# Mutating a nanobody against coiled-coil domain-containing protein 94

Our target is coiled-coil domain-containing protein 94 from Mesangiospermae, possibly just one domain of it.

Target sequence: MVRIMLPMSIRCNTCENCMCRGTKFNARKQEIPGETYMGIQIFRFYFKCNRCAAELTMRSDPQTADYIVGPEATRLNAEDEAAHEMIQPLQNLAL

Starting nanobody, numbered sequentially along the chain: QVQLQESGGGLVQPGGSLRLSCAASGTISSILDLGWYRQAPGKERELVASIVGPDVKIWAESVEGRFTISRDNVKNTLYLQMNSLKPEDTAMYYCRDDNSGSWGQGTQVTVSS

Modelled complex:
């Protein structure tokens, strides 16, 4: 188990709870076996919705220098993200 | 073959601060997967903090609120700012490239009054 800071805002598809970019979770980190992009390892994270405890996933995507949210949640767009950022701490703060 | 060199360790009093550096050199495919680990005597090596990909940070709960991790892509250097140090932070601190599995030789941090 590790602590993780969410890199984008998401909505849980089970309970519709919105979790803003910068929200902290307990997560498991997994290396995806046999999957690399140009020699760069792909990692998957497992964490839980902080309202309903449904399992959520996210993985690194080195091809786009970004992350992909699993099917259990929906990534929010920049407009929705701006509406939610008022709750989250600024980037580069202490862990 | 990536080579990792840690520095910045030392002896400090409880409540003190240290900044660790990990310089990466050699054949580097990416510094995006560098992380800090530590090992206290008689214990298993554990994660302290890491940056996964461009900007996702992961860390051990025991350092939350006290440590900061950062990366300088121009210098190929990973940093760990350790504040509010406690005796339980005493350990050998290692830099690791999670992509290749390479380890540095470590830098000792000792927190004692």
């Amino acid at each position: 188990m590790v602590r993780i800071m969410l890199p984008m805002s998401i909505r849980c598809n089970t309970c519709e709870n919105c979790m803003c970019r910068g929200t902290k979770f307990n997560a498991r980190k997994q290396e995806i076996p046999g999957e690399t992009y140009m020699g760069i390892q792909i990692f998957r994270f497992y964490f839980k919705c902080n309202r309903c405890a449904a399992e959520l996933t996210m993985r690194s995507d080195p091809q786009t220098a970004d992350y992909i949210v699993g099917p259990e949640a929906t990534r929010l767009n920049a407009e929705d993200e701006a509406a939610h950022e008022m709750i989250q701490p600024l980037q580069n703060l202490a862990l | 073959q990536v080579q990792l060199q840690e520095s910045g360790g030392g002896l400090v009093q409880p409540g003190g601060s240290l900044r660790l550096s990990c310089a990466a050199s050699g054949t580097i495919s990416s510094i995006l997967d560098l992380g800090w680990y530590r090992q206290a005597p008689g214990k298993e090596r554990e994660l302290v903090a890491s940056i996964v990909g461009p900007d996702v940070k992961i860390w051990a709960e025991s350092v939350e609120g006290r440590f900061t991790i950062s990366r300088d892509n121009v210098k190929n250097t990973l940093y760990l700012q350790m504040n509010s140090l406690k005796p339980e932070d005493t350990a050998m601190y290692y830099c690791r490239d999670d992509n290749s599995g390479s380890w540095g030789q470590g830098t000792q941090v000792t927190v004692s009054s």

All structures and binding outcomes here are computed estimates, and none has been measured.

## CDR2 and CDR3

We begin with D55V+N99Y, and predicted binding drops sharply from the starting design. In CDR2, valine 55 rests against target P7 and Y67, but the backbone hydrogen bonds to Y67 from binder positions 55 and 56 disappear. In CDR3, tyrosine 99 touches target G39, whereas asparagine hydrogen-bonds to the backbone of G39 and Q41. Greasy contact seems a poor trade for these bonds.

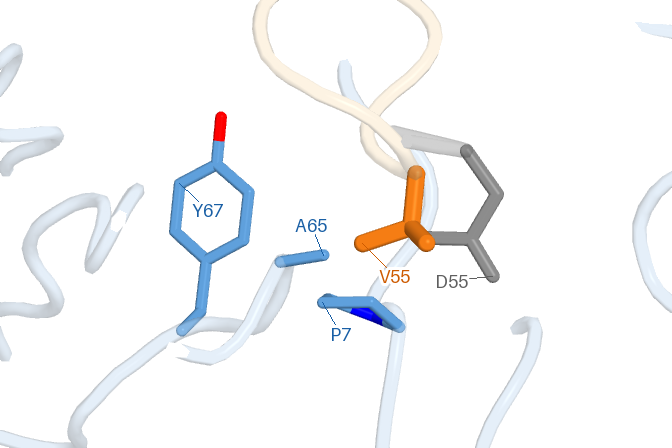
D55V beside target P7, A65 and Y67, with the old side chain gray, the new one orange and target residues blue. Only one of the repeated predictions is pictured each time, with dashes for its possible hydrogen bonds; the text follows the consensus of the predictions, so the two can differ.

The W59D+D98F mutant should bind far less avidly than the starting design. Binder W59 pairs its backbone with target R3 and lies against R3, I4, M5, K24 and L95, while binder D98 only grazes target K29. The mutant has no reliable pose, but a small, charged aspartate could hardly cover the same surface as tryptophan.

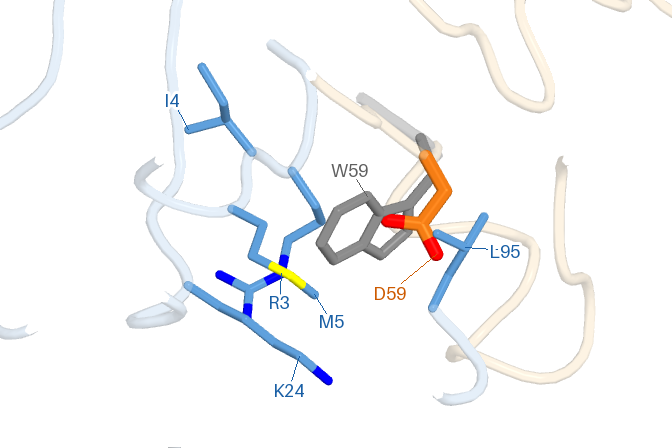
W59D laid onto the earlier design's pose, with target R3, I4, M5, K24 and L95.

For I58A+D98E, the modelled interface binds much worse, and the nanobody cannot be placed with confidence. Binder I58 sits against target V2 and I4, so trimming it to alanine plausibly leaves a hydrophobic gap. Position 98 changes too, which clouds the cause.

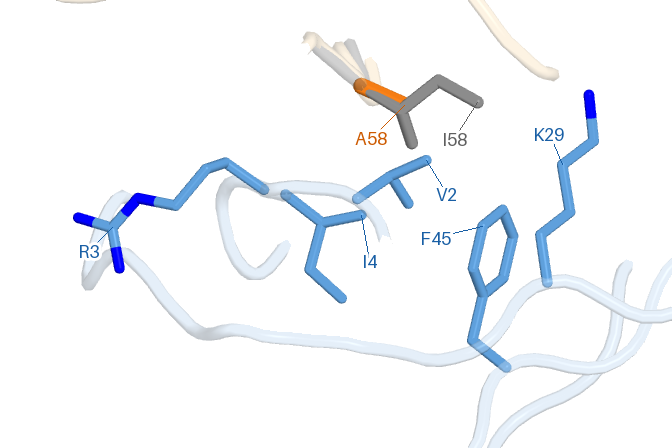
I58A with target V2, R3, I4, K29 and F45.

Introduce V52I+W59Y and you get a steep predicted decline, with no dependable pose. Binder V52 nestles against target F43 and F45, where isoleucine may be too long. Tyrosine keeps position 59 aromatic, but offers less ring surface.

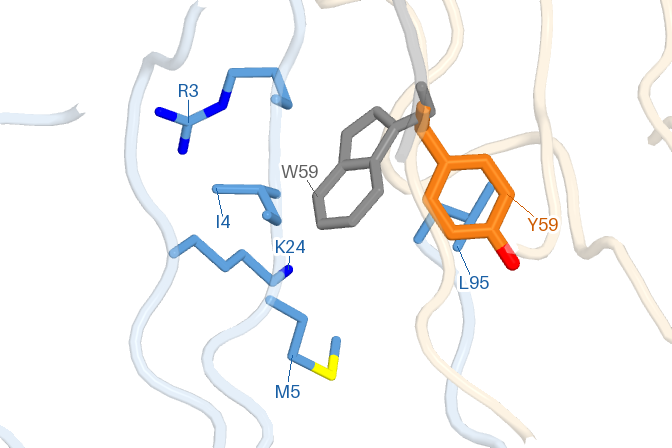
W59Y laid onto the earlier design's pose, with target R3, I4, M5, K24 and L95.

## Around target Y67 and the N-terminal strand

Next comes P54R+V56F, and predicted affinity goes up. Proline 54 leans on target A65 and Y67. Arginine adds a hydrogen bond to the A65 backbone, a salt bridge to D66 and a backbone bond to Y67, although it approaches the target's like-charged R75. Phenylalanine 56 keeps valine's contacts with target I4, P7 and Y67 and extends to M5 and F45.

Either gain could outweigh the contacts lost by binder V52 with target F43, and by binder I58 with target V2. We carry both mutations forward as the best design so far.

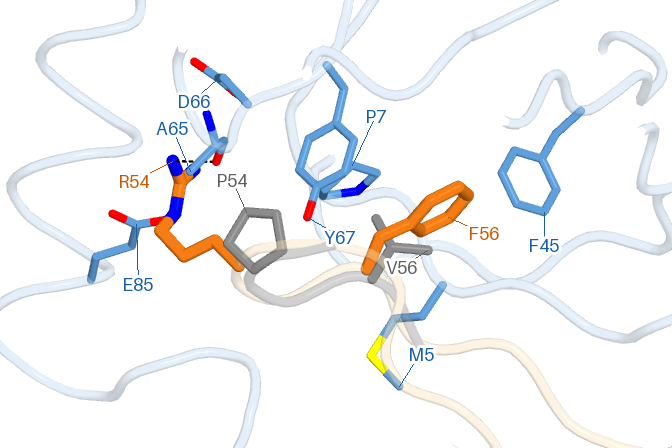
P54R+V56F with target M5, P7, F45, A65, D66 and Y67.

Computed binding after F56S+I58N is greatly reduced, and no trustworthy pose emerges. Binder F56 fills the patch around target P7 and F45, while I58 now meets target I4, K29 and F45. Small polar side chains probably cannot cover this largely nonpolar surface.

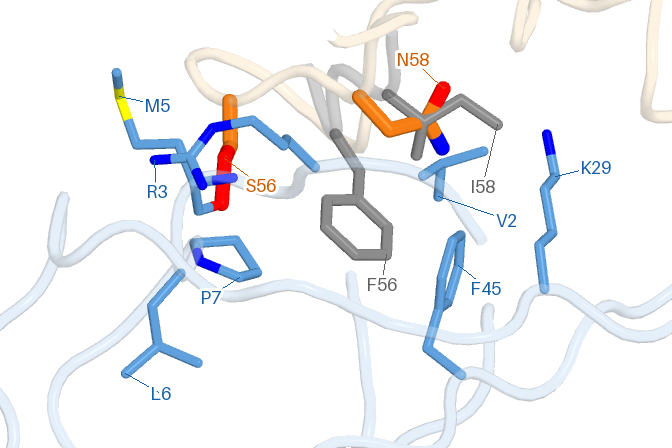
F56S+I58N with target V2, M5, P7, K29 and F45.

The W59Y+N99D mutant is expected to bind much less avidly than the best design so far. Besides shrinking the ring at 59, it puts a charge where binder N99 touches target I40 and bonds to the Q41 backbone. Aspartate lacks asparagine's hydrogen-donating amide, but without a credible pose we cannot tell whether that matters.

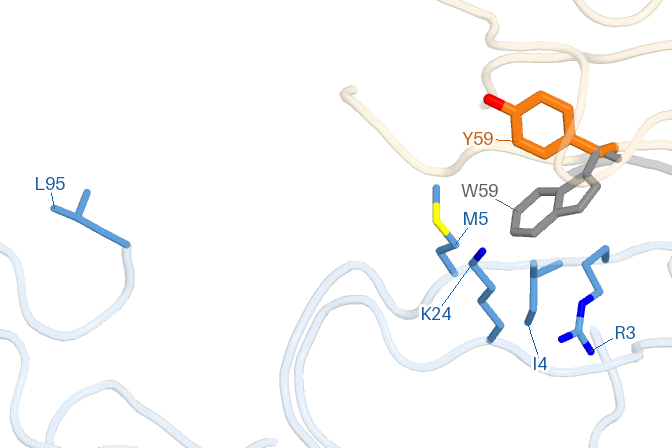
W59Y with target R3, I4, M5, K24 and L95.

With G53W+W59Y, the predicted interface binds far worse, and its geometry is uncertain. Binder G53 merely brushes target Y67, so tryptophan could crowd the loop or distort it. The smaller ring at 59 is also a suspect.

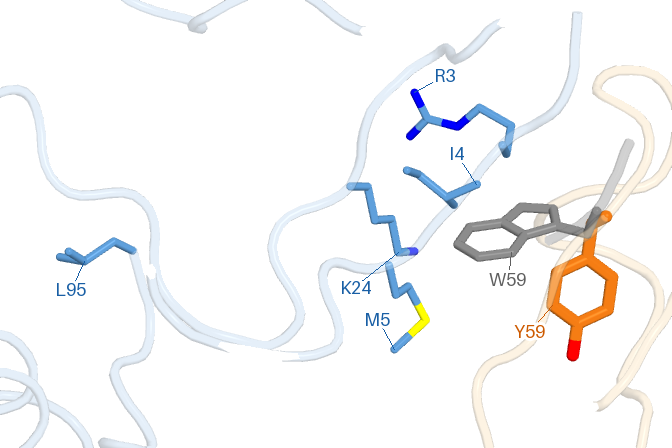
W59Y against target R3, I4, M5, K24 and L95.

Make R54L+N99K and you get a large fall in predicted binding. Leucine 54 only skims target A65, giving up arginine's hydrogen bonds and its salt bridge to target D66. Lysine 99 finds no lasting partner, and binder L47 leaves target V2. Polar bonds vanish in both loops, so either mutation could be responsible.

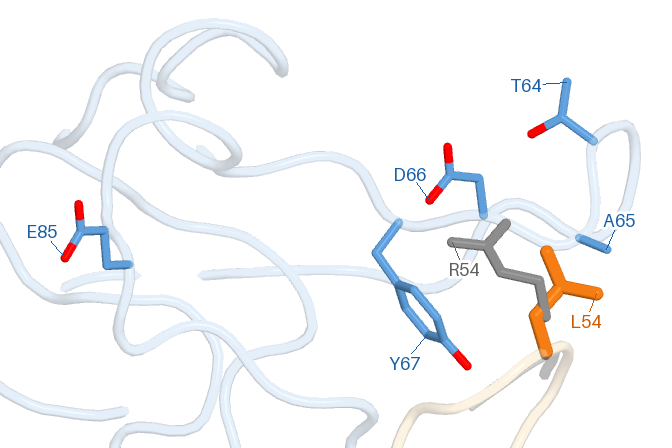
R54L with target T64, A65, D66 and Y67.

For V52W+W59H, predicted affinity is far down, with no convincing placement. Tryptophan brings considerable bulk to position 52, whose backbone bonds to target Y67. Histidine at 59 is smaller and more polar than tryptophan, and is unlikely to span the surface from target R3 to L95.

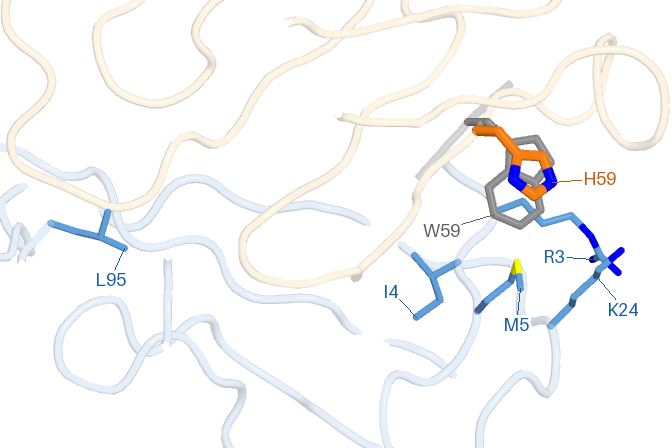
W59H with target R3, I4, M5, K24 and L95.

## The target's termini and nearby loops

Modelled binding after R54G+K57E is heavily reduced, and the pose is unresolved. Binder K57 pairs its backbone with target M5, touches L95, and hydrogen-bonds to the backbone of L90 and Q91. Glutamate cannot donate hydrogen bonds to backbone carbonyls as lysine can, and glycine 54 leaves nothing to reach target D66.

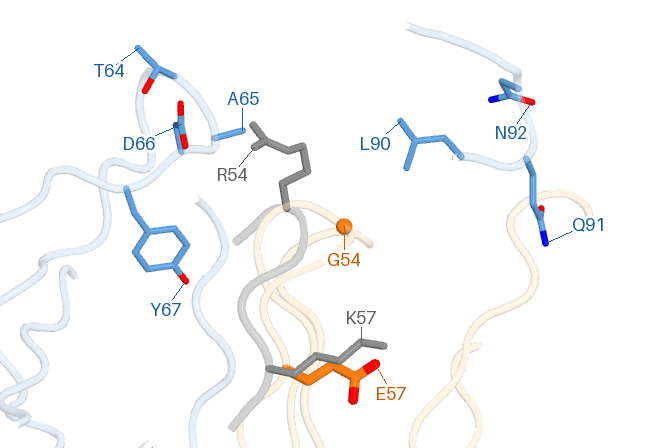
R54G+K57E with target A65, D66, Y67, L90 and Q91.

The K57P+W59Y mutant should bind far more weakly than the best design so far, and it too lacks a reliable pose. Binder positions 57 and 59 pair with target M5 and R3 like neighbouring strands in a sheet. Proline has no backbone NH and may break that pairing, on top of any cost from tyrosine.

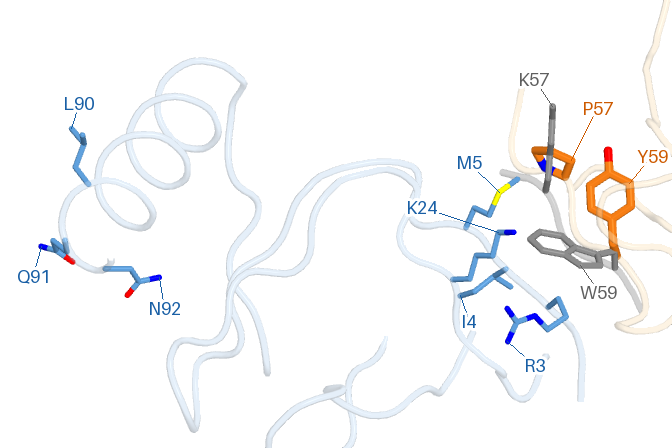
K57P+W59Y with target R3, I4, M5, K24, L90 and Q91.

For D55E+F56L, the computed interface binds better. Glutamate 55 keeps the backbone bond to target Y67, and its extra methylene apparently lets it form a salt bridge with target R21 and touch L90. Leucine 56 gives up target I4 and M5, retains P7, F45 and Y67, and picks up M58, so this patch does not seem to require a ring.

Binder R54 now bonds to target A65 backbone to backbone, while binder L47 loses target V2. We cannot divide the credit between the mutations, and both join P54R in the best design so far.

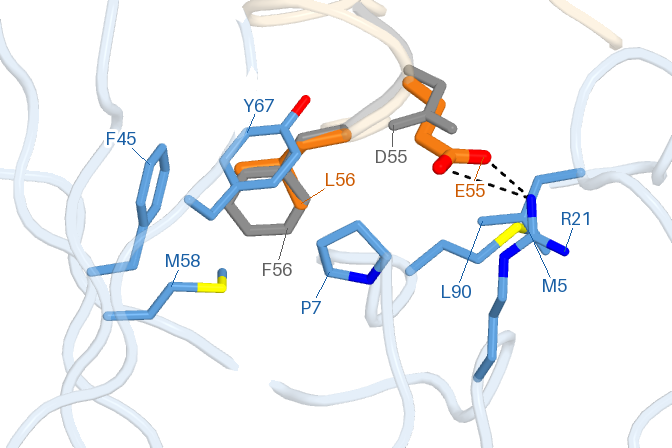
D55E+F56L with target P7, R21, F45, M58, Y67 and L90.

## CDR1 and the other binding loops

Introduce S30G+V52S and predicted binding declines. In CDR1, position 30 loses only a glancing contact with target I40. Serine 52 gains a hydrogen bond to target Y67 but lets go of F43, and binder residues 54, 55 and 56 lose their backbone bonds to Y67. Valine may help hold the loop in position around that tyrosine.

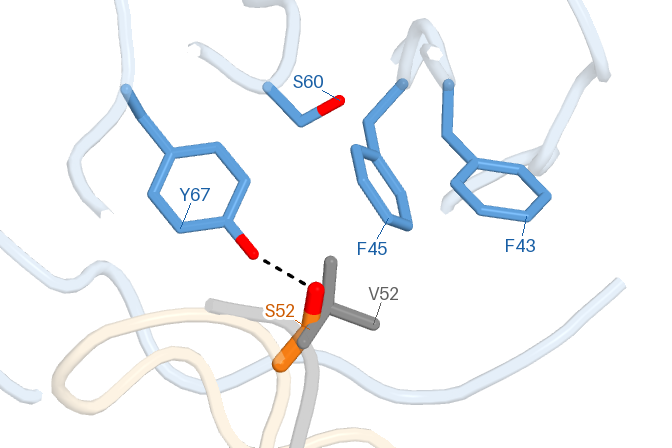
V52S with target F43, F45, S60 and Y67.

With S30E+D98E, predicted affinity is about level, so the best design so far stands. Glutamate 30 has no persistent target contact, and position 98 trades a faint touch on target K29 for one on F43. Both seem peripheral, which points to I58A as the likelier problem in the earlier I58A+D98E candidate.

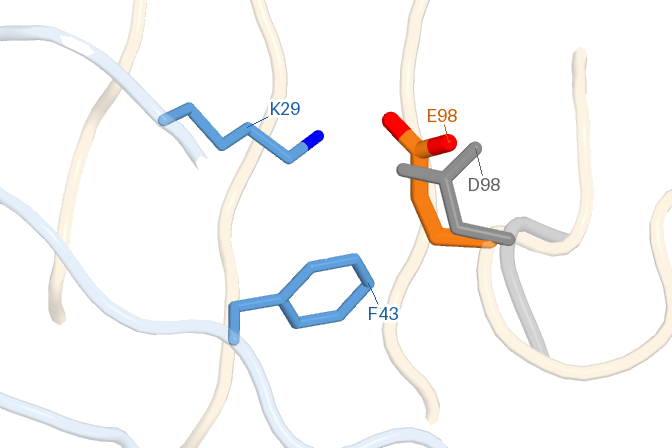
D98E with target K29 and F43.

Predicted binding after L32P+E55Y is reduced. Tyrosine 55 lies against target P7 and Y67 and hydrogen-bonds to D66, but forfeits the R21 salt bridge, and binder R54 loses its backbone pairing with target A65. Those losses may explain the result. Position 32 has no stable target contact either way, though proline could reshape CDR1.

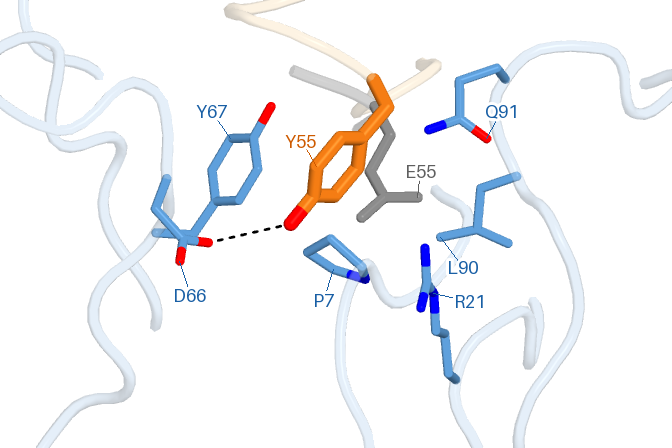
E55Y with target P7, R21, D66, Y67 and L90.

The I58V+W59Y mutant is predicted to bind much less avidly than the best design so far. Valine 58 keeps target V2, I4 and F45 but loses K29. Tyrosine 59 preserves the backbone pairing with target R3, yet packs only against M5, and binder K57 loses its own pairing with M5. New framework contacts with target R3 and K24 apparently do not compensate. This suggests how replacing tryptophan could hurt, although no candidate changes it alone.

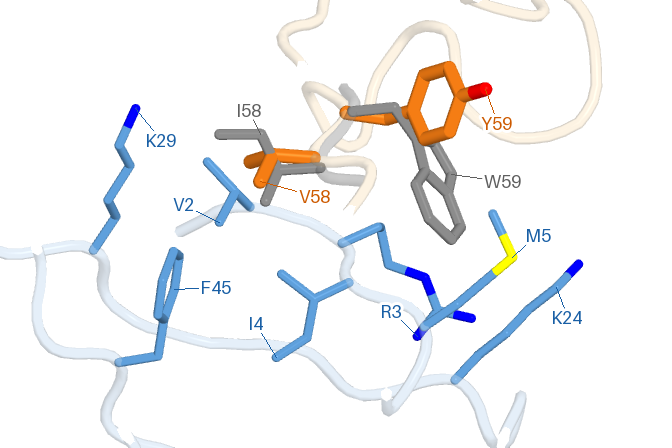
I58V+W59Y with target V2, R3, I4, M5, K24, K29 and F45.

For D33S+L56N, the modelled interface binds far worse. Position 33 loses just a light touch on target I40. Asparagine 56 is close to leucine in size, but withdraws from target P7, F45 and M58, and the backbone bonds from binder residues 54 to 56 to target Y67 disappear. As with serine here, polarity is the likely trouble.

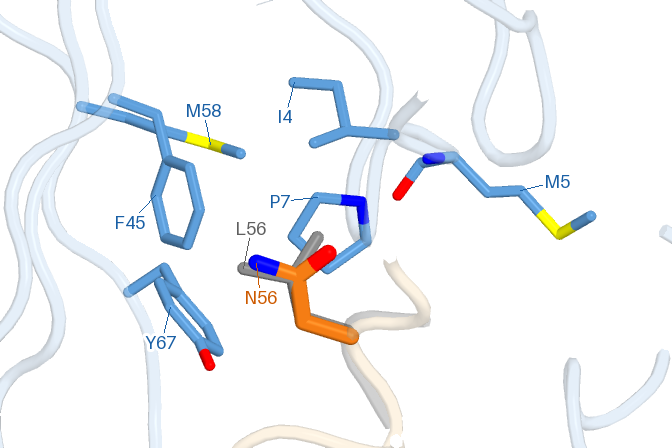
L56N with target I4, M5, P7, F45, M58 and Y67.

Introduce G53T+E55G and you get a large predicted loss of binding. Threonine 53 gains contact with target A65, D66 and Y67, including a backbone bond to Y67. Glycine 55, however, loses its hold on target R21, Y67 and L90, and binder V52 and R54 lose their backbone bonds to Y67. The loop seems to settle differently, and either mutation could cause that.

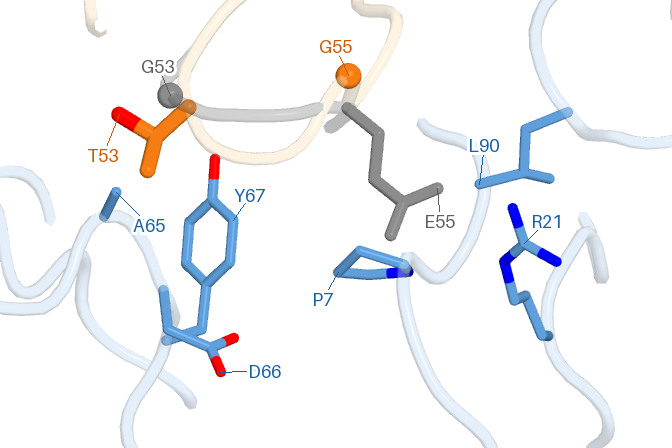
G53T+E55G with target R21, A65, D66, Y67 and L90.

## What the target asks of a binder

The best design overall is P54R+D55E+V56L, with position 56 reached by way of phenylalanine. It is predicted to bind better than the starting nanobody, and its interface is modelled with confidence.

Final sequence: QVQLQESGGGLVQPGGSLRLSCAASGTISSILDLGWYRQAPGKERELVASIVGRELKIWAESVEGRFTISRDNVKNTLYLQMNSLKPEDTAMYYCRDDNSGSWGQGTQVTVSS

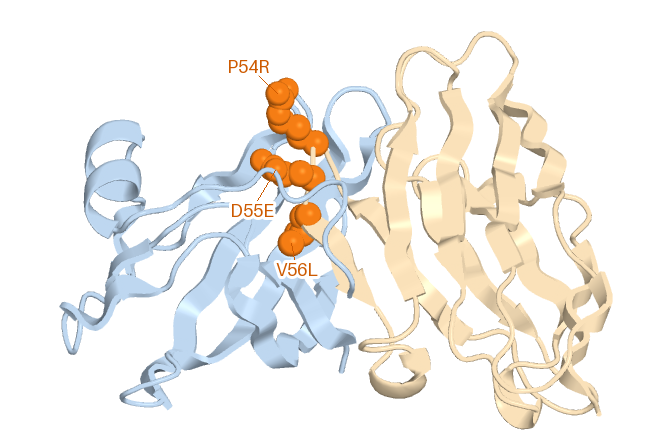
The final complex, with the target pale blue, the binder pale orange and side chains that differ from the start shown as orange spheres.

The predictions favor an interface carried by CDR2. Binder positions 57 and 59 pair with the target's N-terminal strand, while the backbone at 52 and 54 to 56 bonds to target Y67. The favored nonpolar side chains are valine at 52 against target F43, leucine at 56 against P7, F45 and M58, isoleucine at 58 against V2, I4 and F45, and tryptophan's broad ring at 59.

Around them, the predictions favor arginine at binder position 54 beside target A65, glutamate at 55 reaching target R21, and lysine at 57 bonding to the target L90 backbone. Binder N99 bonds to the target Q41 backbone, and framework residues E64, G65, F67 and I69 hold target L95, with E64 also forming a salt bridge to R3.

Since mutations come in pairs, single-position lessons remain inferences. Binder positions 30 and 98 appear tolerant of glutamate. The predictions argue against polar side chains at 56, smaller ones at 58 or 59, proline at 57, and new contacts that come at the cost of the hydrogen bonds around target Y67.